User: Which surface of this bacterial ABM domain-containing protein does the nanobody cover?

Target: MSNEDLVFYVKLHVKPERVDEWREAVTEIIEKMSREDSFVSCQLHRDAQDPNLFTLYERWREPSVEVFLQRQAKPYREAYEARLPELLQRPREPAVLVPLGEWHRRD

Starting binder: QLQLVESGGGLVQAGGSMRLSCAASGSISTDLMGWHRQAPGKQRELVAAILGDRIHYDDSVKGRFTISRDNTKNTVYLQMNSLKVEDTAVYYCARVKLDNLFHKYWGQGTQVTVSS

Predicted starting complex, target first:
Amino acid sequence: MSNEDLVFYVKLHVKPERVDEWREAVTEIIEKMSREDSFVSCQLHRDAQDPNLFTLYERWREPSVEVFLQRQAKPYREAYEARLPELLQRPREPAVLVPLGEWHRRD
Amino acid sequence: QLQLVESGGGLVQAGGSMRLSCAASGSISTDLMGWHRQAPGKQRELVAAILGDRIHYDDSVKGRFTISRDNTKNTVYLQMNSLKVEDTAVYYCARVKLDNLFHKYWGQGTQVTVSS
């Protein structure tokens, strides 16, 4: 049920000289995450005006952040988490969002 | 290093109440805070967690335990009512910063013993 989804919104300010490297790394980890049973979706966007600002909109079928942490502490995250500070201008800026509704085109 | 200091534990009769406190160094206003417990011979298990106004309880404590926080005092509380012998454990405060979700900071724990 979508109102039980855990939603993360993450802003990442990537170093200009490391954008291609970060794009490759984040794509690789998203692909691995996409195979998890509780994974719902991940949307990656770049800000239209700032070429170094990226956002992730992640949706997981997990009942809480704490349960997510227990279930998703996977070894494949370690390499990405270790590299990330080298690729970013500053620490990523996460938010946990509360789902309030979804609207899709009706046919 | 971030520090967490639990207090408020002790001996209590079954059916009784107890309030645990966890004082944190630095602001907790944007952190995931929680209580875990570990009974003898068992693994440490989640009891309750709070992030902003979002609260999660383990099924075994719903309706009996209440987690809350006071951001001005950087303190998290666990109000435990209708205590049962099976609630006997060392209770640990946990802190997770959102920019590093897979790293937990732990207190040293406080013993709660519920006698029949």

Expert: It covers a helical patch, including target V65, E66 and L69, and a loop and strand around target R92, P94 and V96. Numbering is sequential along each chain, not by an antibody scheme. All structures and outcomes here are computed, with nothing measured.

User: Does the binder substitution H56N, in CDR2, strengthen binding?

Expert: No, predicted binding stays about the same. Asparagine rests against target S64 as histidine does, and an added contact between binder L98 and target V96 brings no evident benefit. The starting design remains the reference, meaning the best so far.

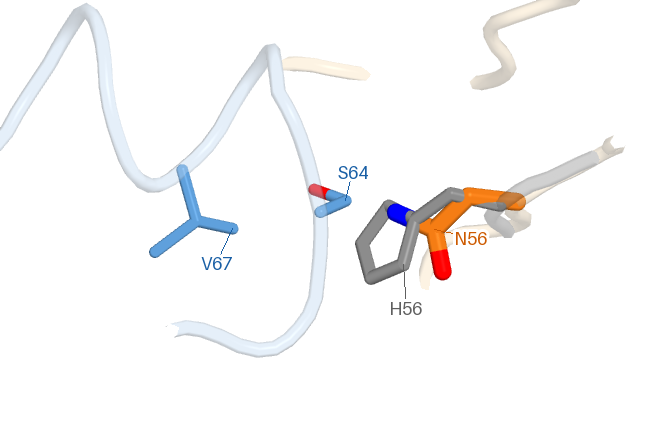
H56N beside target S64 and V67, with the old side chain gray, the new one orange and target residues blue. Here and below, any dashes link polar atoms that lie close in one sampled model; the text goes by what most predictions agree on, which may be fewer bonds.

User: Relative to the reference, is K104T in CDR3 tighter or looser?

Expert: Looser, by prediction. Lysine forms a salt bridge with target E66, which short, neutral threonine cannot replace. That loss is a plausible cause, though this design has no dependable pose.

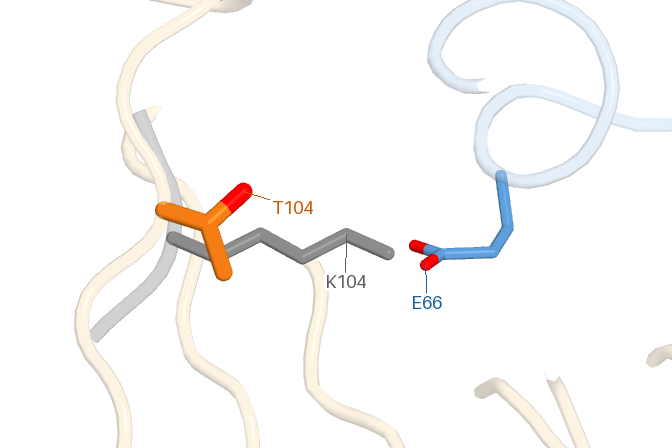
K104T near target E66.

User: How would binding shift with F102L in CDR3?

Expert: It is expected to weaken. Phenylalanine nestles among target F68, L69, Q72, A73 and R77. The new complex is uncertain, but leucine may fill that space less fully than the ring.

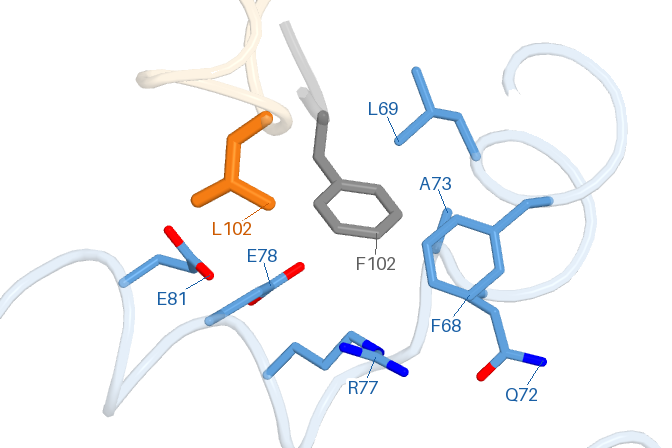
F102L among target F68, L69, Q72, A73 and R77.

User: Is R54G in CDR2 likely to strengthen binding?

Expert: No, it is predicted to be neutral. Arginine only grazes target L6, V96 and V98, and glycine makes no lasting contact, so there is apparently little to lose.

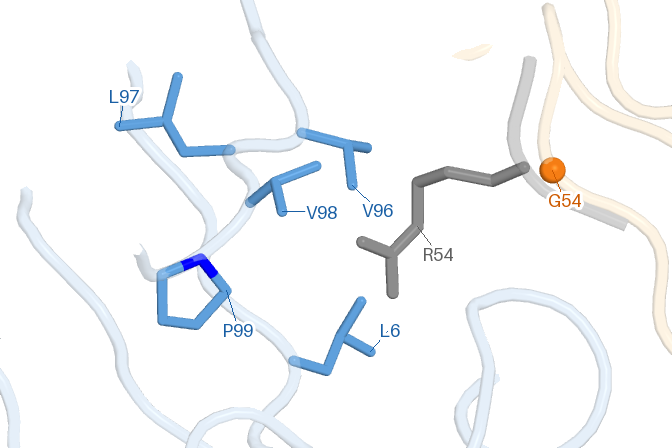
R54G near target L6, V96 and V98.

User: Does H56L improve binding?

Expert: No, computed binding is about level. Leucine leans on target E66, whereas histidine meets S64, perhaps trading one modest contact for another.

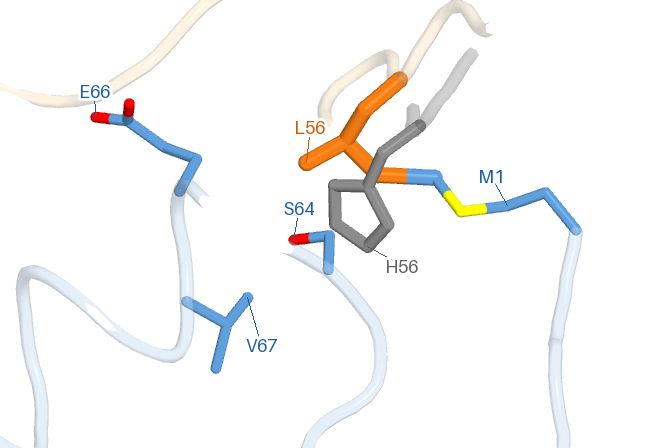
H56L with target S64, E66 and V67.

User: Is the K104H design tighter or looser than the reference?

Expert: Looser, as modelled. Histidine gives up the salt bridge to target E66, instead hydrogen bonding to the backbone of target L69 and touching A73. The binder shifts: its L32 reaches target L69 and Q70, and its H36 hydrogen bonds to Q70. Meanwhile binder V96, L98 and D99 lose their respective contacts with target L69, P94 and R92. The gains seemingly fall short of these losses.

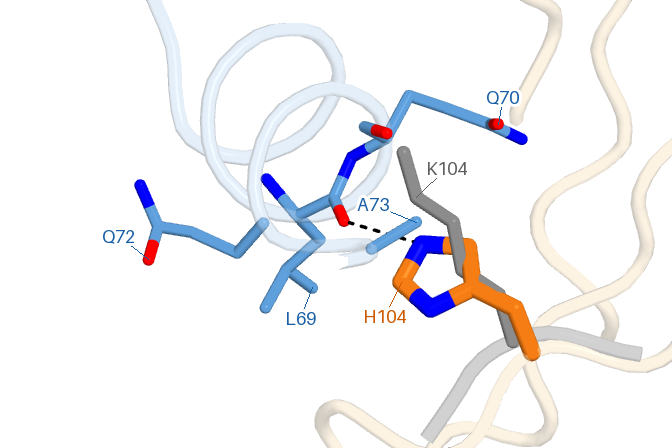
K104H near target L69, Q70 and A73, with the old binder laid onto the new pose.

User: What would L51K in CDR2 do to binding?

Expert: It would weaken it, according to the prediction. Leucine lies against target V65 and V96. The design cannot be placed reliably, but burying a charge beside those valines is probably costly.

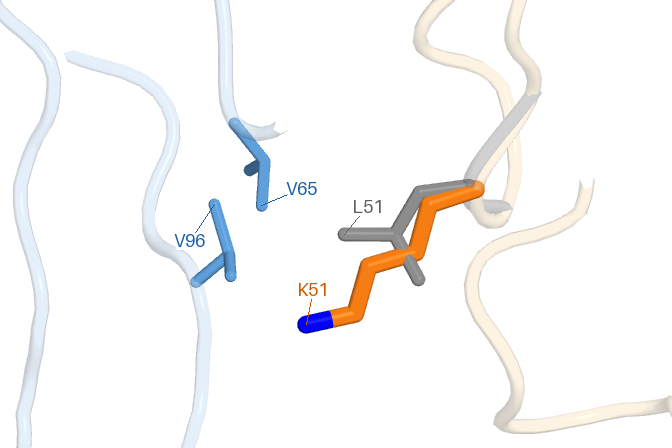
L51K beside target V65 and V96, with the variant laid onto the earlier design's pose.

User: Is L98I in CDR3 likely to help?

Expert: No, weaker binding is expected. Leucine contacts target P94. Isoleucine is similarly hydrophobic but branches nearer the backbone, which may spoil the fit, although no trustworthy pose confirms this.

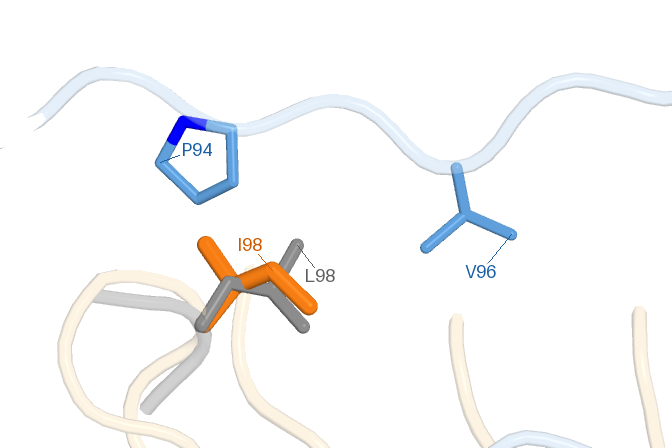
L98I near target P94 and V96.

User: Does D99L in CDR3 strengthen binding?

Expert: No, predicted binding gets much weaker. Aspartate touches target P94 and makes a backbone hydrogen bond to R92. Leucine could in principle keep a backbone bond, and its pose is unresolved, so the contacts do not explain so large a drop.

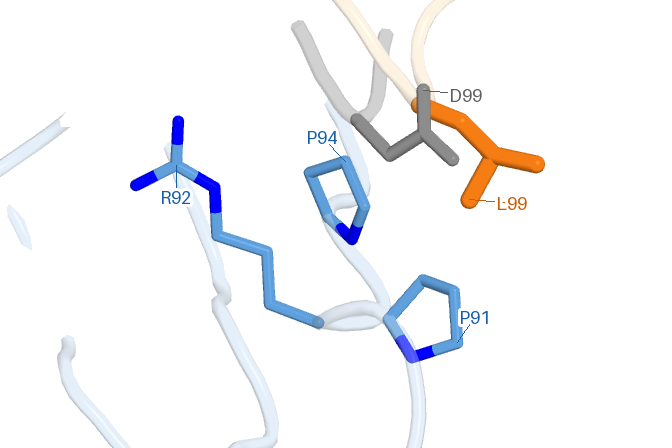
D99L with target P91, R92 and P94.

User: Against the reference, is R54K tighter or looser?

Expert: Neither; computed affinity roughly matches. Lysine merely brushes target V98, staying as peripheral as the similarly charged arginine.

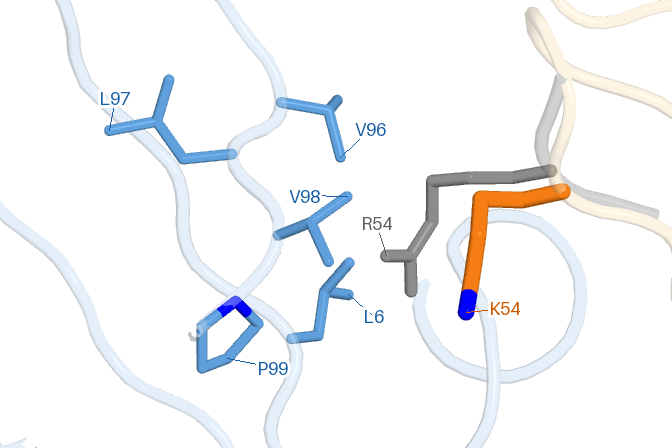
R54K near target L6, V96 and V98.

User: How would binding respond to F102Y?

Expert: It is predicted to weaken. Tyrosine adds a hydroxyl to the ring lodged between target F68, L69 and their neighbours. That group may lack room or a hydrogen bond partner, though its placement is uncertain.

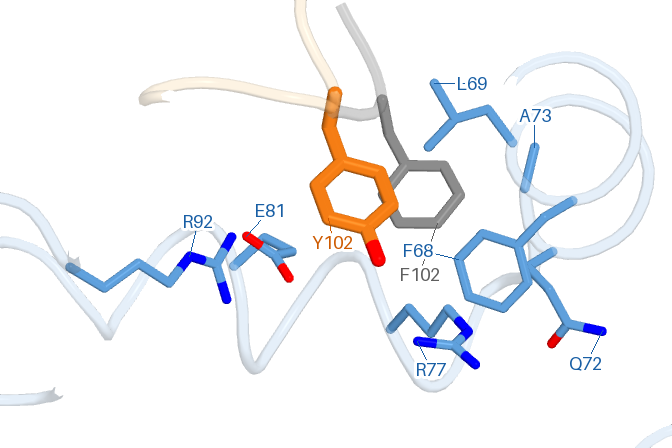
F102Y among target F68, L69, R77, E81 and R92.

User: Is F102D likely to strengthen binding?

Expert: No, modelled binding falls sharply. No clear pose emerges, but aspartate presumably sacrifices the ring's broad contact and brings a charge near target F68 and L69.

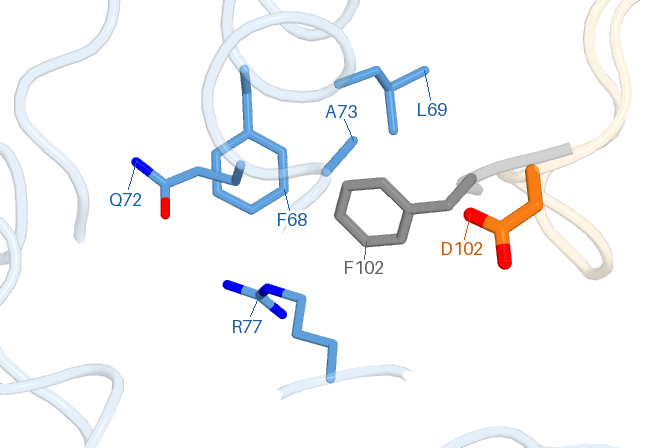
F102D among target F68, L69, Q72, A73 and R77.

User: Does L98F improve binding?

Expert: No, computed binding gets weaker. The leucine that meets target P94 gives way to a larger, flat ring whose position is in doubt. With isoleucine also falling short, shape seems to matter here as well as hydrophobicity.

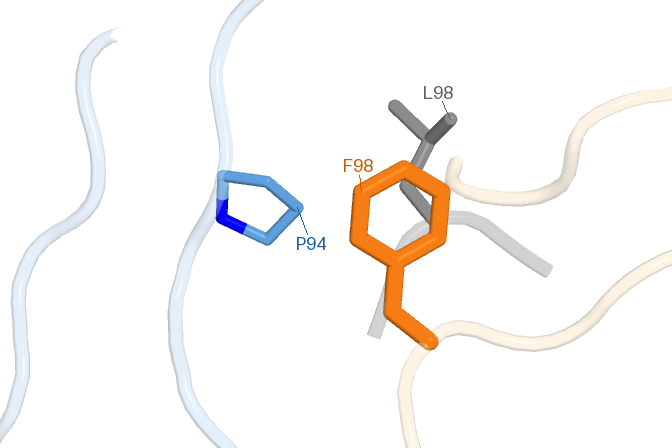
L98F beside target P94.

User: Relative to the reference, is R54L tighter or looser?

Expert: Tighter, by prediction. Leucine settles against target V98, which arginine and lysine only skim. Since glycine makes little difference here, the gain probably comes from added hydrophobic contact rather than charge removal alone. This design becomes the reference.

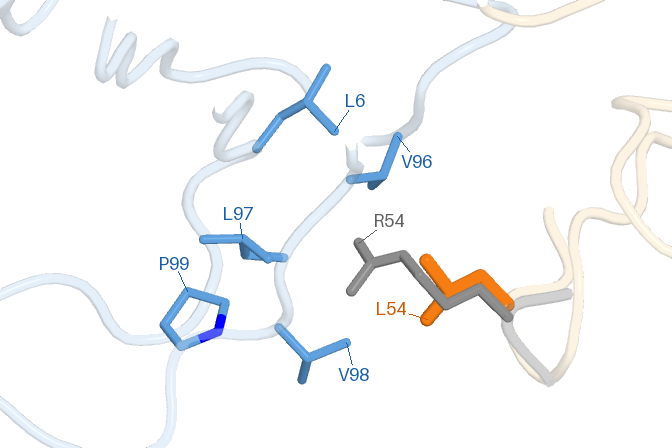
R54L near target L6, V96 and V98.

User: How would binding shift if that design took on L101P in CDR3?

Expert: It is expected to strengthen. Leucine touches target F8 and L69, while proline keeps only L69. Its neighbours adjust: binder D99 trades target P94 for P91, and binder F102 trades target F68 for E81. These exchanges do not clearly explain the gain, but proline restricts the backbone and may hold the loop in a shape that suits the target. The reference now carries R54L and L101P.

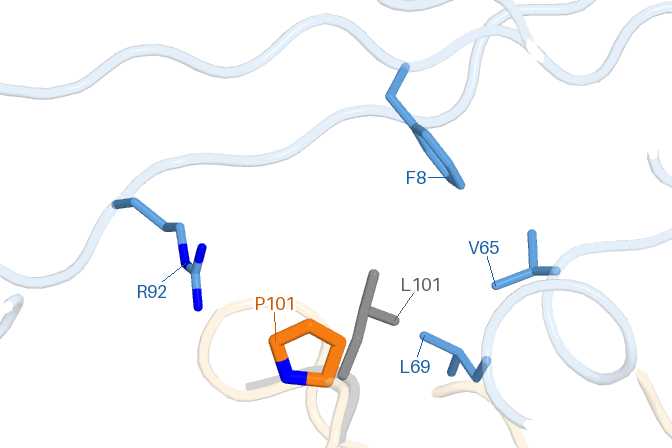
L101P with target F8, V65, L69 and R92.

User: Is D99S likely to strengthen binding?

Expert: No, it is modelled as about neutral, so aspartate stays. Serine loses the contact with target P91 but retains the backbone hydrogen bond to R92. The negative charge therefore appears dispensable, at least when another small polar residue takes its place.

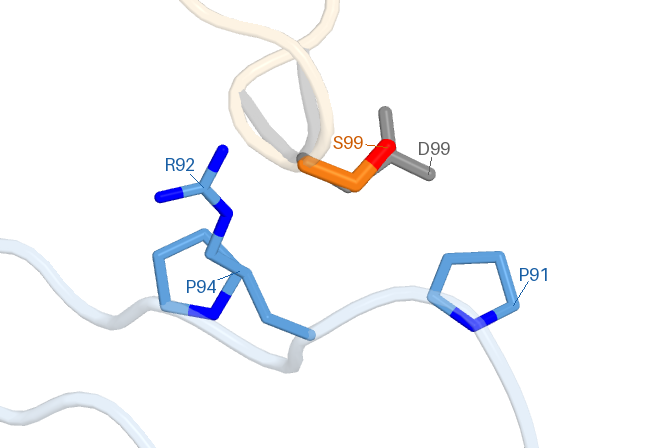
D99S with target P91, R92 and P94.

User: Does P101I strengthen binding?

Expert: No, predicted binding weakens. Isoleucine keeps proline's contact with target L69 and regains the one leucine makes with F8. Both residues that reach target F8 thus fare worse than proline, which supports the idea that loop shape counts for more than that contact.

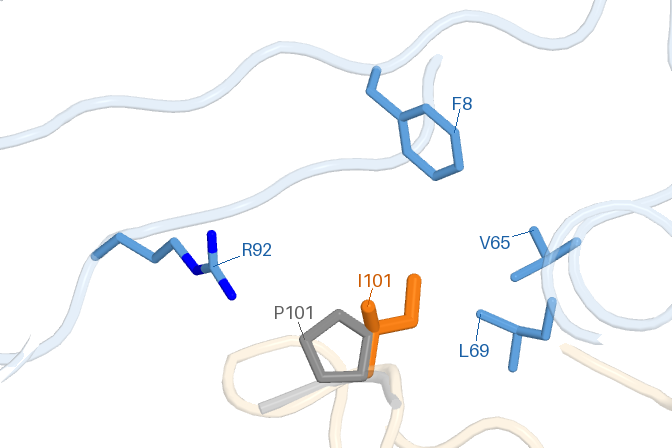
P101I with target F8, V65, L69 and R92.

User: Is the D99F design tighter or looser than the reference?

Expert: Far looser, as computed. Aspartate sits against target P91 and makes the backbone hydrogen bond to R92, while the phenylalanine design has no reliable placement. Taken with leucine and serine, this suggests that the position accepts small polar side chains, whereas bulkier hydrophobic ones may disturb how the two loops meet.

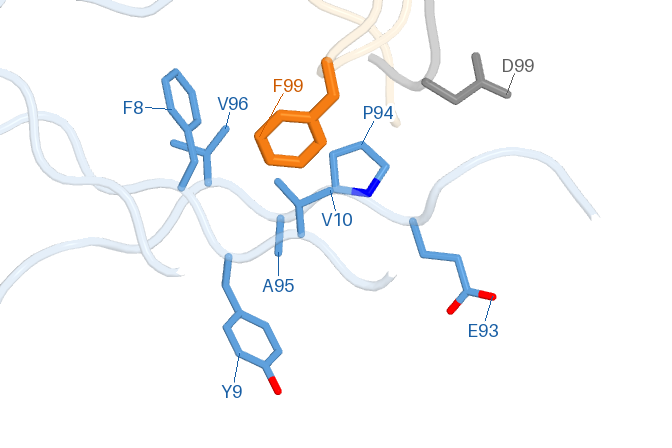
D99F near target F8, E93, P94 and V96, with the variant laid onto the earlier design's pose.

User: What would H56E do to binding?

Expert: It is predicted to strengthen it. In the reference, histidine rests against target P63, S64 and V67. Glutamate instead hydrogen bonds to target S64, while binder L32 and A49 lose contact with target E66. A carboxylate is a good hydrogen bond acceptor, and neither asparagine nor leucine makes this bond in the earlier designs, so it plausibly accounts for the gain. H56E joins the reference.

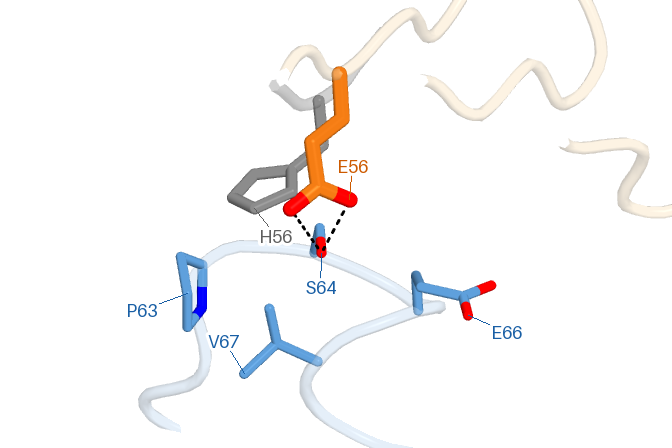
H56E with target P63, S64, E66 and V67.

User: Which design is best overall?

Expert: The one combining R54L, H56E and L101P, which is predicted to bind far better than the starting design and has a confidently modelled interface.

Final binder: QLQLVESGGGLVQAGGSMRLSCAASGSISTDLMGWHRQAPGKQRELVAAILGDLIEYDDSVKGRFTISRDNTKNTVYLQMNSLKVEDTAVYYCARVKLDNPFHKYWGQGTQVTVSS

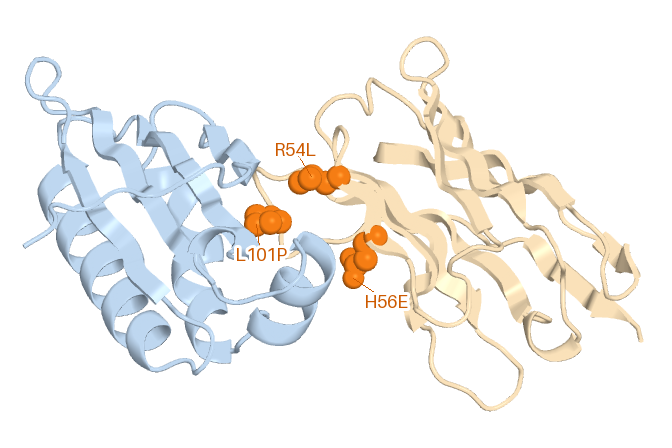
The whole final complex, with the target pale blue, the binder pale orange and the side chains from R54L, H56E and L101P as orange spheres.

User: What does this target want from a binder?

Expert: The predictions favor an interface carried largely by CDR3. Binder F102 supplies a plain aromatic ring against target L69, Q72, A73 and R77, and binder K104 a long, positive side chain for target E66. Binder L98 fits target P94, position 99 is best kept small and polar where it makes the backbone hydrogen bond to target R92, and proline at 101 probably steadies the loop.

In CDR2, they favor leucine at 51 against target V96 and glutamate at 56 to hydrogen bond with target S64. Leucine is also preferred at 54, although its contact with target V98 is not among those of the final complex.

They argue most strongly against bulky hydrophobic residues at binder position 99 and aspartate at 102. They also disfavor lysine at 51, giving up the salt bridge at 104, and even conservative-looking substitutions at 98 and 102.